Researcher: The target is the Haem-NO-binding protein from Aquisalimonas, or possibly one domain of it.

Target sequence: MIGLIQHTLLVLLEKEGGTALKQRILTDCGLDPETYFPIHQDFSDTECAALITAAAMNMRVDEQTLWGLYADHFLEEAKAIFPRFFELAPSARDFLLRQPTIHCAFGAGLRDPQAREQVRDKFQITEDGGDLIVRYRSHLQLCQLYGALAERVLRLYDQPGSVEELQCRHQGHEACTFHISFNRDTGKAAAQ

Starting minibinder: MSKERKKRLIKETLEFFMEKFGDDEDTVIKKFKKLFPEFVDEDDDDEEVLEFMAGAFYGLNFFL

The two are predicted to dock like this:
Amino acid sequence: MIGLIQHTLLVLLEKEGGTALKQRILTDCGLDPETYFPIHQDFSDTECAALITAAAMNMRVDEQTLWGLYADHFLEEAKAIFPRFFELAPSARDFLLRQPTIHCAFGAGLRDPQAREQVRDKFQITEDGGDLIVRYRSHLQLCQLYGALAERVLRLYDQPGSVEELQCRHQGHEACTFHISFNRDTGKAAAQ
Amino acid sequence: MSKERKKRLIKETLEFFMEKFGDDEDTVIKKFKKLFPEFVDEDDDDEEVLEFMAGAFYGLNFFL
């Protein structure tokens, strides 16, 4: 898995508890305290899971709370660094709906035909009236991360609504399913 | 949020797509213009395209 989570997590940890917190968590995982995770390289899934667990333990929070902090940090930074990507959507609903299109477009550029097909099948959104049903296959069972990010997108656009994780009993738990509701007004642009 | 951090993220994103597409930098940029017609124009300069690409790549946090 690419090092996006490890990279973003370490930036968050340093912001929350300084270099000392970051280095302690790296050392607890058997890593060099100066470890850097480039966002474009593949790293061990076991290592990523260990970092998440160590971060939650050292910060004395559950994983749901950790993902909330992560989502707040990520969206604040990403909007500040890459405003065009986040500000072009006129509403939270449009922002969330464009994610499968962007994901599929990345997949269409891959030279491996099997990889292209796997990317197309990973992420799906269907409309339920004004609401959205989001389904995707999480490699590390990162359903709570998607939920936290989607909730923060609603807040970014001042959109009343909710994000609820659903489970499909007929298909087991191989995919994450969310119901996203939008109360009243979905037309607001993201607040600055 | 330093200009150096933004430049590093853009560079790492470009290197990712050069490897995964099997293409040089100019070809990757041209592909992005065609793949994202809703978000980038054929007339956008390379810096604007790269910035959008990096923002979209960083947005992959939504579905890892």

Modeller: Every structure and binding effect discussed here is a computed prediction, and none is a measurement.

Researcher: The first round makes the binder replacements Phe39Tyr, Gly55Val, Gly59Met and Phe62Ile. Phe39 meets target Arg84, Arg98 and Ile102, the glycines only graze the target, and Phe62 lies against its Leu75, Phe95, Tyr146 and Leu149. What happens?

Modeller: The result is a better predicted binder and becomes the parent, the design that later replacements build on. Val55 packs against target Ala78, Ile81, Phe82 and Phe85, Met59 against Phe74 and Phe85, and Ile62 against Phe74, Leu145 and Leu149. Tyr39 hydrogen-bonds to target Arg98. Filling hydrophobic space left empty by glycine probably helps, though no replacement is isolated.

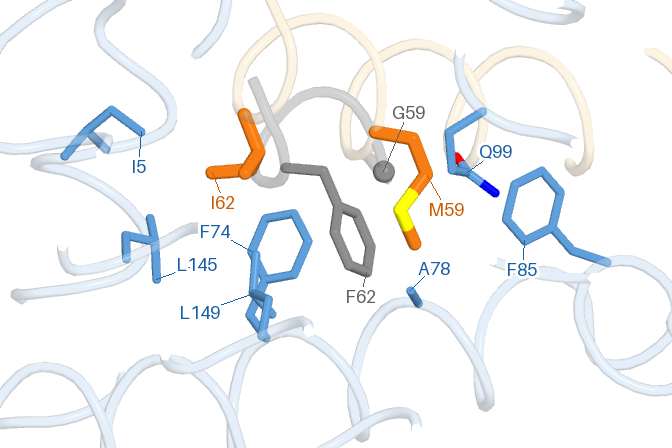
Phe62Ile and Gly59Met near target Phe74, Phe85 and Leu149, with old side chains gray, new ones orange and target residues blue. The close-ups each come from a single predicted structure, whose polar contacts are dashed; some don't hold up in repeat predictions, and the text doesn't count them.

Researcher: What about Phe16Tyr, Val55Gly and Tyr58Leu? Phe16 touches target His40 and Phe106, Val55 sits among Ala78, Ile81, Phe82 and Phe85, and Tyr58 meets Leu4, Phe74 and Ile81 while hydrogen-bonding to Glu77.

Modeller: That set is computed to be strongly unfavorable, so the parent stays. Gly55 gives up nearly all the valine's packing, Leu58 loses target Glu77 and Ile81, and Tyr16 trades Phe106 for Ile2. Shrinking neighbors on one helix likely hollows out the interface.

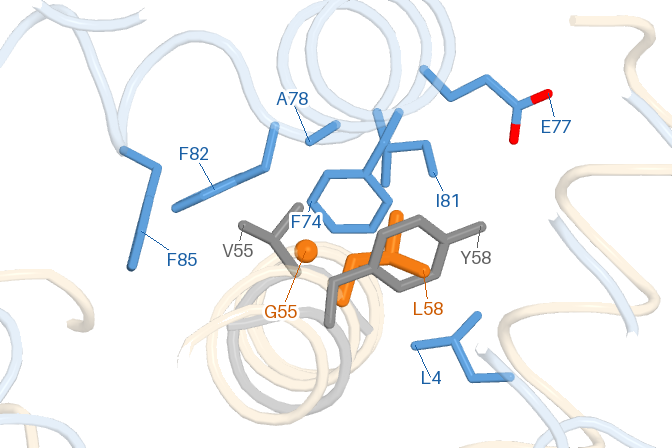
Tyr58Leu and Val55Gly beside target Phe74, Glu77, Ile81 and Phe82.

Researcher: Next come Glu12Lys and Phe63Tyr. Glu12 hydrogen-bonds to target Tyr36 and the Ile39 backbone, and Phe63 rests on target Gln99, His103, Phe123 and Tyr146.

Modeller: This is a poorer predicted binder and is dropped. Tyr63 keeps most of the ring's contacts, but Lys12 touches only target His40. I suspect the lost hydrogen bonds, since lysine cannot accept them as a carboxylate does.

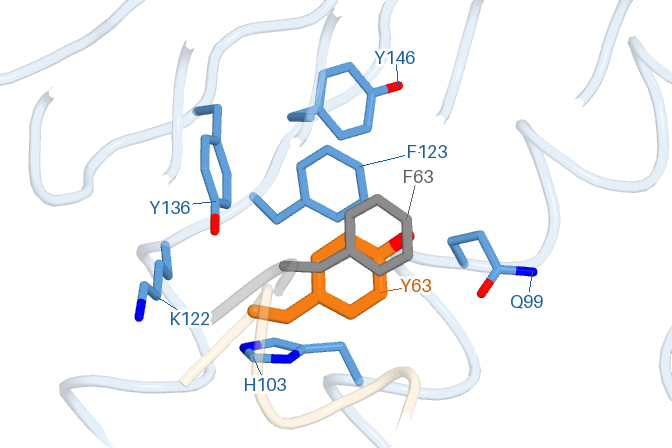
Phe63Tyr among target His103, Phe123 and Tyr146.

Researcher: And Glu12Met, Phe16Ser, Phe17Tyr and Val40Tyr? Glu12 holds the target's Tyr36 loop, the phenylalanines cover its His40 and Phe106, and Val40 brushes its Phe82 and Arg84.

Modeller: The combination is computed to be highly unfavorable and is discarded. No reliable bound arrangement emerges, so there are no new contacts to interpret. Removing both the Glu12 carboxylate and the Phe16 ring may undermine the binder's first helix as a contact surface.

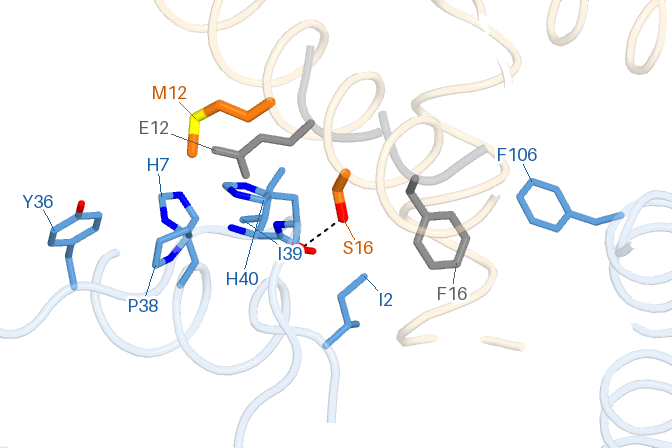
Glu12Met and Phe16Ser with target Tyr36, Ile39, His40 and Phe106.

Researcher: Suppose we take Val40Ile, Val55Gly, Met59Ser and Ile62Phe. Val40 has little contact, while the others pack around target Phe82, Phe85, Phe74 and Leu149.

Modeller: We get a poorer predicted binder and keep the parent. Phe62 finds target Phe95, Tyr146 and Leu149, and Ser59 hydrogen-bonds to Gln99, but both leave Phe74, and Gly55 makes almost no contact. The new interactions apparently cannot repay the lost hydrophobic packing.

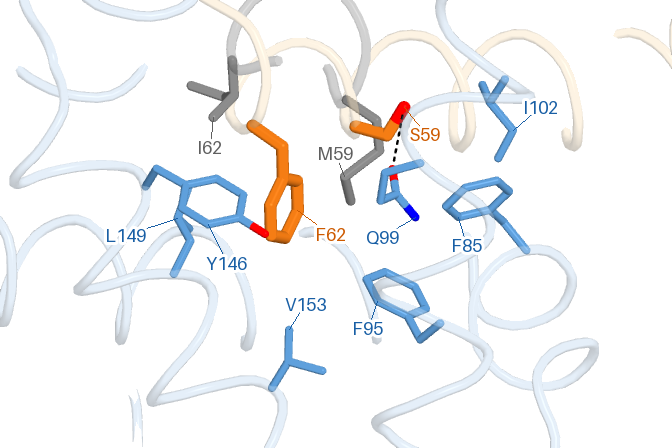
Ile62Phe and Met59Ser near target Phe85, Phe95, Gln99 and Tyr146.

Researcher: How do Phe21Leu, Phe57Leu, Phe63Leu and Leu64Phe fare? On the target, Phe21 covers Phe106, Gly109 and Leu110, Phe57 covers Ile2, Leu4, Ile39 and His40, Phe63 lies near Phe123, and Leu64 touches His103.

Modeller: Predicted binding is about the same, and the parent stands. Leu21 and Leu63 retain part of the packing, while Leu57 and Phe64 make only glancing contact. These particular rings seem dispensable, though the contacts don't explain why the losses cost so little.

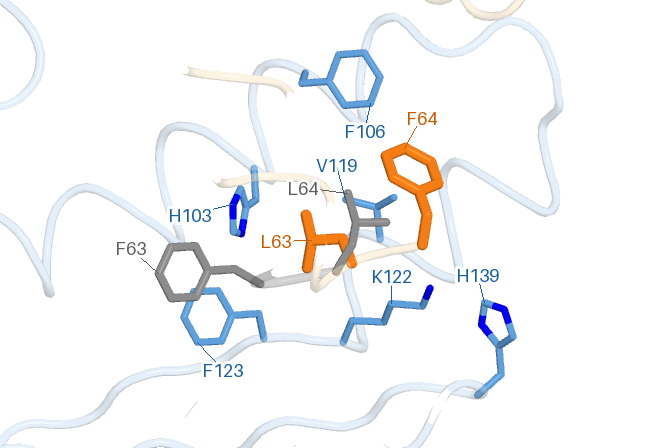
Phe63Leu and Leu64Phe near target His103, Lys122 and Phe123, with the old binder laid onto the new pose.

Researcher: Now Tyr58Met and Leu64Asn. Tyr58 has its hydrogen bond to target Glu77 and packs on Leu4, Phe74 and Ile81, and Leu64 leans on target His103.

Modeller: The pair is computed to be favorable, giving a new parent. Met58 keeps target Leu4 and Phe74 and adds Ala78, while Asn64 hydrogen-bonds to His103 and, through its backbone, to Ser138. A flexible hydrophobic chain and a polar terminus may each fit better. Tyrosine's bond to Glu77 is evidently not essential.

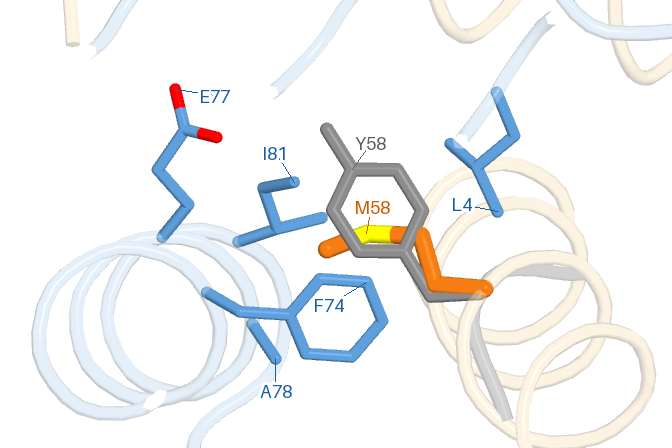
Tyr58Met among target Leu4, Phe74, Glu77 and Ala78.

Researcher: What do Glu15Met and Glu51Arg do? Glu15 just reaches target His40, and Glu51 lies across target Ile81 and Phe82.

Modeller: They are computed to be neutral and aren't kept. Both new residues touch what the old ones did. Position 51 probably packs through its carbon chain, which either charge can supply.

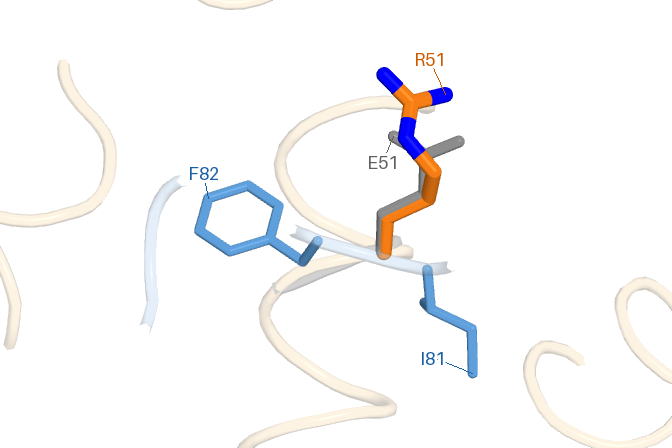
Glu51Arg beside target Ile81 and Phe82.

Researcher: Then Phe17Asp and Glu48Phe? Phe17 contacts target Phe106, and Glu48 forms a salt bridge with target Arg84.

Modeller: Predicted binding hardly moves, so the parent remains. Asp17 nearly loses target Phe106, but binder Phe32 picks it up, and Phe48 rests on target Phe82 and Arg84. New packing may offset what is lost.

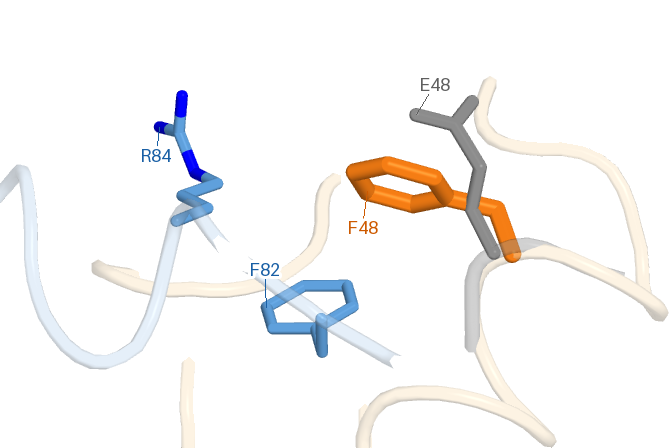
Glu48Phe beside target Phe82 and Arg84.

Researcher: Consider Phe36Met and Glu48Tyr. Phe36 sits on target Ile102, Ala105 and Phe106, and Glu48 pairs with Arg84.

Modeller: It is neither a better nor a poorer predicted binder, and is set aside. Met36 retains target Ile102 and Ala105, and Tyr48 touches Phe82. Methionine seems hydrophobic enough to stand in for the ring.

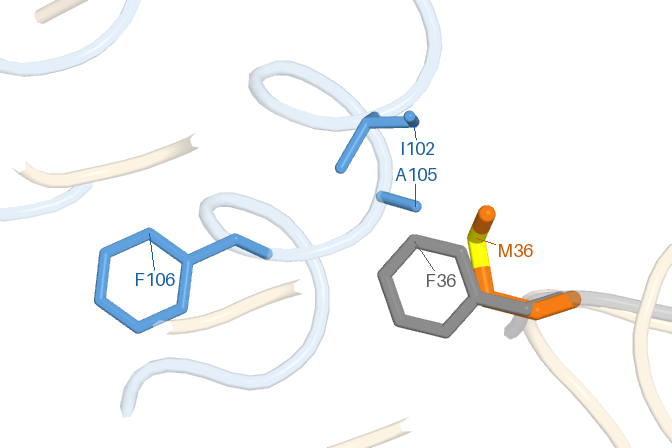
Phe36Met against target Ile102, Ala105 and Phe106.

Researcher: What of Glu38Asp, Glu48Arg, Glu51Arg and Ile62Leu? Glu38 and Glu48 pair with target Arg98 and Arg84, Glu51 lies on Ile81 and Phe82, and Ile62 packs on Phe74, Leu145 and Leu149.

Modeller: The computed effect is negligible, leaving the parent in place. Both salt bridges go, and Arg48 even brings positive charge near target Arg84, but Leu62 preserves the packing. Those charge pairs likely contribute little, as is common where water competes for them.

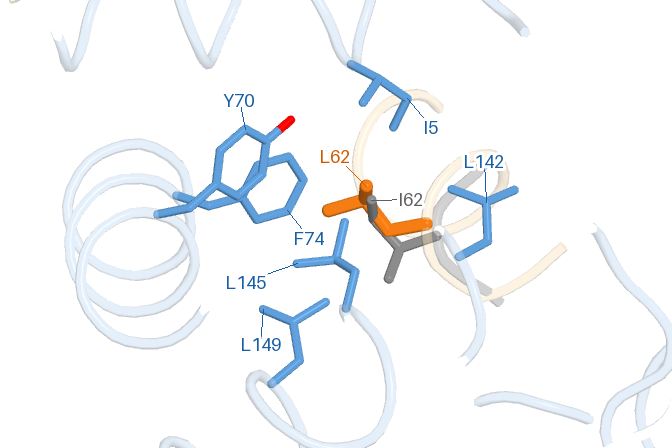
Ile62Leu among target Phe74, Leu145 and Leu149.

Researcher: And Arg5Ala with Phe63Val? Arg5 bonds to target His7 and Glu77, while Phe63 touches target Gln99, Phe123 and Tyr146.

Modeller: They leave predicted binding essentially unchanged and aren't adopted. Ala5 has no lasting contact, and Val63 settles against target His103, Phe123 and Tyr136. Binder Glu12 and Glu15 gain contact with target His40, which may compensate.

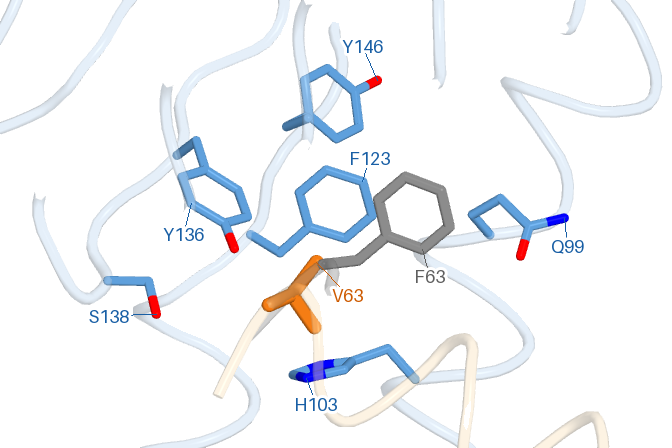
Phe63Val near target His103, Phe123 and Tyr136.

Researcher: Next are Asp44Glu, Glu48Ile, Glu51Gln and Ile62Leu. Asp44 and Glu48 share target Arg84, Glu51 covers Ile81 and Phe82, and Ile62 sits by Phe74, Leu145 and Leu149.

Modeller: This set is computed to be neutral, and the parent holds. Glu44 keeps the salt bridge, Ile48 makes little contact, and Gln51 stays on target Ile81. Leu62 shows only a backbone hydrogen bond to target Tyr136, so the contacts don't fully explain the tolerance.

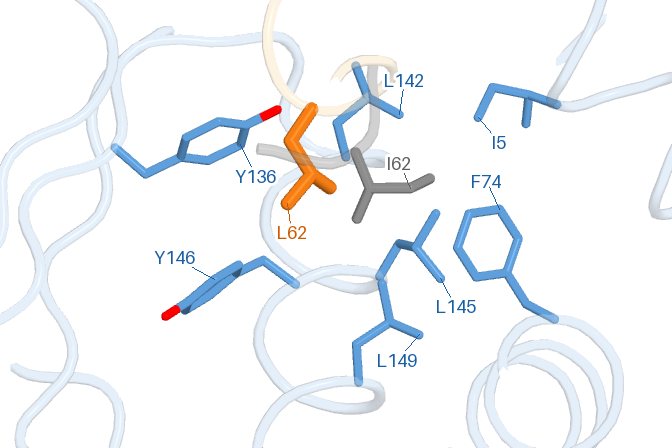
Ile62Leu near target Phe74, Tyr136 and Leu149.

Researcher: How about Leu35Arg, Phe36Gln and Val40Phe? Leu35 skims target Ala105, Phe36 covers Ile102, Ala105 and Phe106, and Val40 touches Phe82.

Modeller: These are computed to be unfavorable and are dropped. Arg35 reaches target Ala105 and Phe40 stays on Phe82, but Gln36 largely leaves its patch. Since methionine is tolerated there, a polar amide facing hydrophobic surface is a plausible cause.

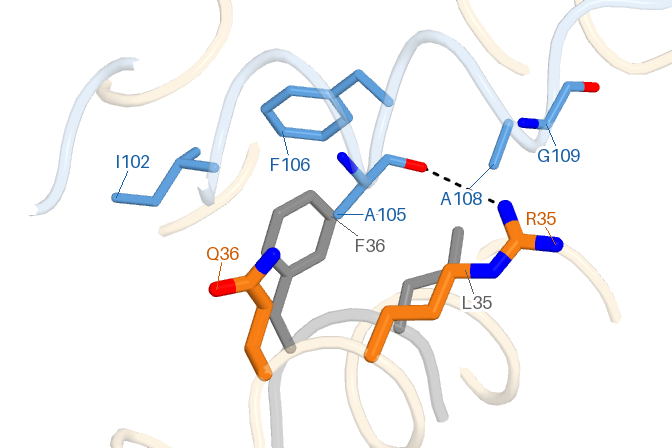
Phe36Gln and Leu35Arg near target Ile102, Ala105 and Phe106.

Researcher: What happens with Leu9Lys, Asp44Glu and Ala56Phe? Leu9 touches target Ile39, Asp44 pairs with Arg84, and Ala56 has no consistent contact in this parent.

Modeller: They give a better predicted binder, which becomes the parent. Phe56 packs against target Ile102, His103 and Phe106, Lys9 keeps Ile39 and adds a salt bridge to Glu77, and Glu44 still pairs with Arg84. Asp44Glu appeared earlier in a neutral set, so the added ring and the lysine are likelier contributors.

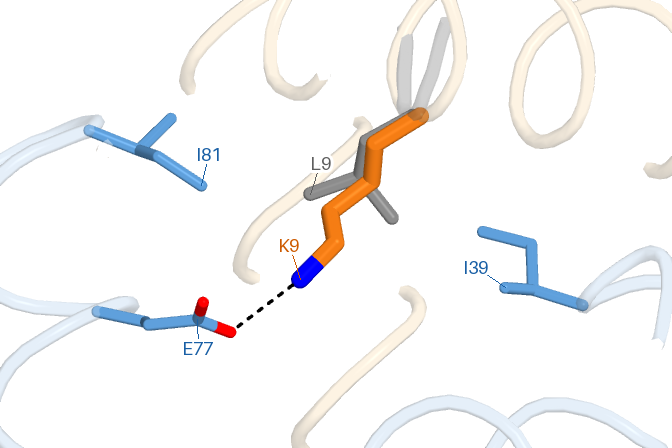
Leu9Lys beside target Ile39, Glu77 and Ile81.

Researcher: Take Glu12Arg, Phe21Tyr and Val55Tyr. Glu12 bonds to the target's Tyr36 loop, Phe21 lies on its Phe106, Gly109 and Leu110, and Val55 nestles among its Ala78, Ile81, Phe82 and Phe85.

Modeller: This is a much poorer predicted binder, so the parent stays. Tyr21 keeps its packing, but Arg12 loses the loop's hydrogen bonds, and Tyr55 shifts from target Ala78 and Ile81 toward Phe86. Losing the carboxylate and crowding a valine-sized site could both matter.

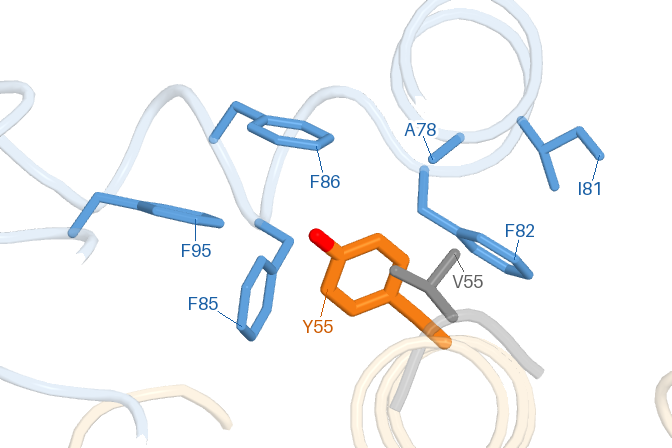
Val55Tyr among target Ala78, Ile81, Phe82, Phe85 and Phe86.

Researcher: What about Phe17Ile, Leu35Ile, Phe56His and Leu60Thr? Phe17, Phe56 and Leu60 surround target Phe106, the latter two also touching His103, and Leu35 grazes Ala105.

Modeller: The computed effect is strongly unfavorable, and none is kept. Both isoleucines make contact, but His56 loses target His103 and Thr60 loses Phe106. Position 17 has tolerated even aspartate, so the more polar residues at 56 and 60 are the likelier cause.

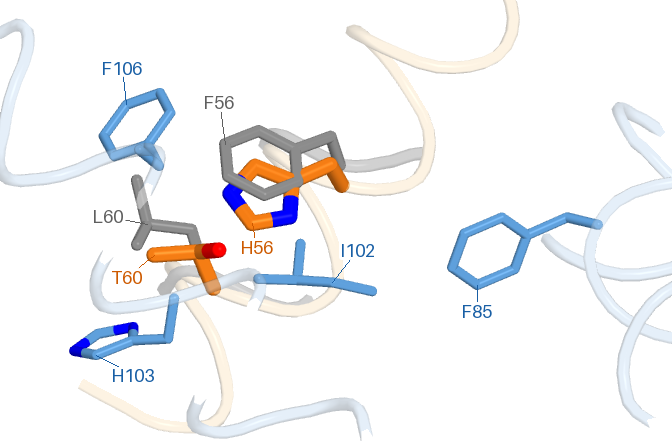
Phe56His and Leu60Thr near target Ile102, His103 and Phe106.

Researcher: And Glu15Met with Glu51Arg on this parent? Here Glu15 hydrogen-bonds to target His40, and Glu51 lies on Ile81 and Phe82.

Modeller: Predicted binding is again about level, so the parent is retained. Met15 swaps the hydrogen bond for packing on target His40, and Arg51 keeps the same neighbors. Neither position seems to need its charge.

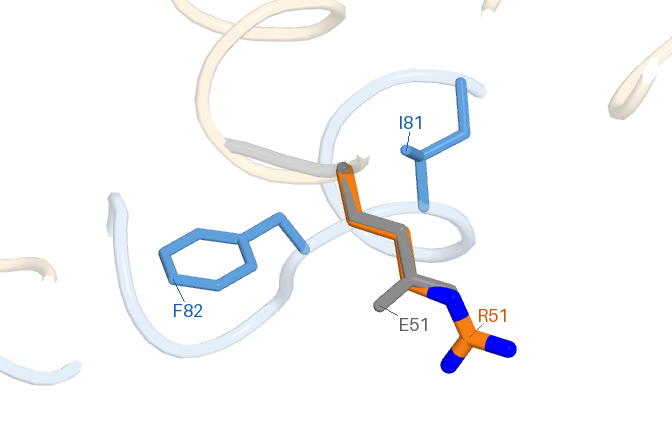
Glu51Arg against target Ile81 and Phe82.

Researcher: Which design is best overall?

Modeller: The parent from round fifteen, a far better predicted binder than the start, with a confidently modelled interface. It carries Leu9Lys, Phe39Tyr, Asp44Glu, Gly55Val, Ala56Phe, Tyr58Met, Gly59Met, Phe62Ile and Leu64Asn.

Final sequence: MSKERKKRKIKETLEFFMEKFGDDEDTVIKKFKKLFPEYVDEDEDDEEVLEFMAVFFMMLNIFN

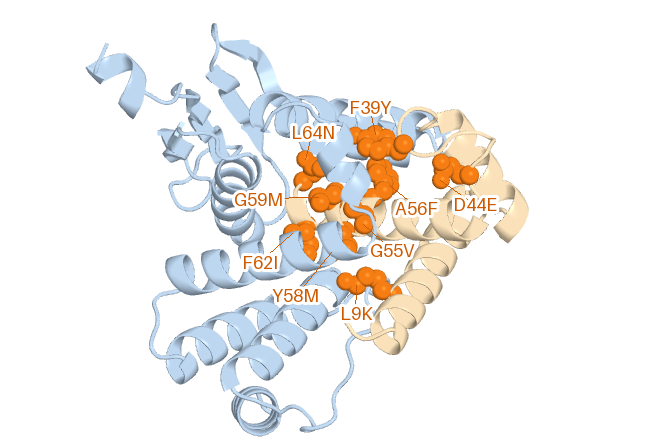
The whole final complex, with the target pale blue, the binder pale orange and side chains that differ from the start as orange spheres.

Researcher: So what does this target want from a binder?

Modeller: The predictions favor a well-filled hydrophobic face on the binder's third helix, though grouped replacements make individual credit uncertain. That means valine at 55 against target Ala78, Ile81, Phe82 and Phe85, methionines at 58 and 59 around target Phe74, and isoleucine or leucine at 62 near target Leu149. Phe56 and Leu60 cover target His103 and Phe106, helped by a hydrophobic residue at 36.

Among polar residues, they most consistently favor keeping binder Glu12 at the target's Tyr36 loop, since every set replacing it is a poorer predicted binder. Lys9, Tyr39 and Asn64 arrive in favorable sets, while binder positions 5, 15, 48, 51 and 63 tolerate change.

The predictions argue against glycine or tyrosine at 55, against losing the carboxylate at 12, and against polar side chains at 36, 56, 59 and 60, where the target presents largely hydrophobic surface.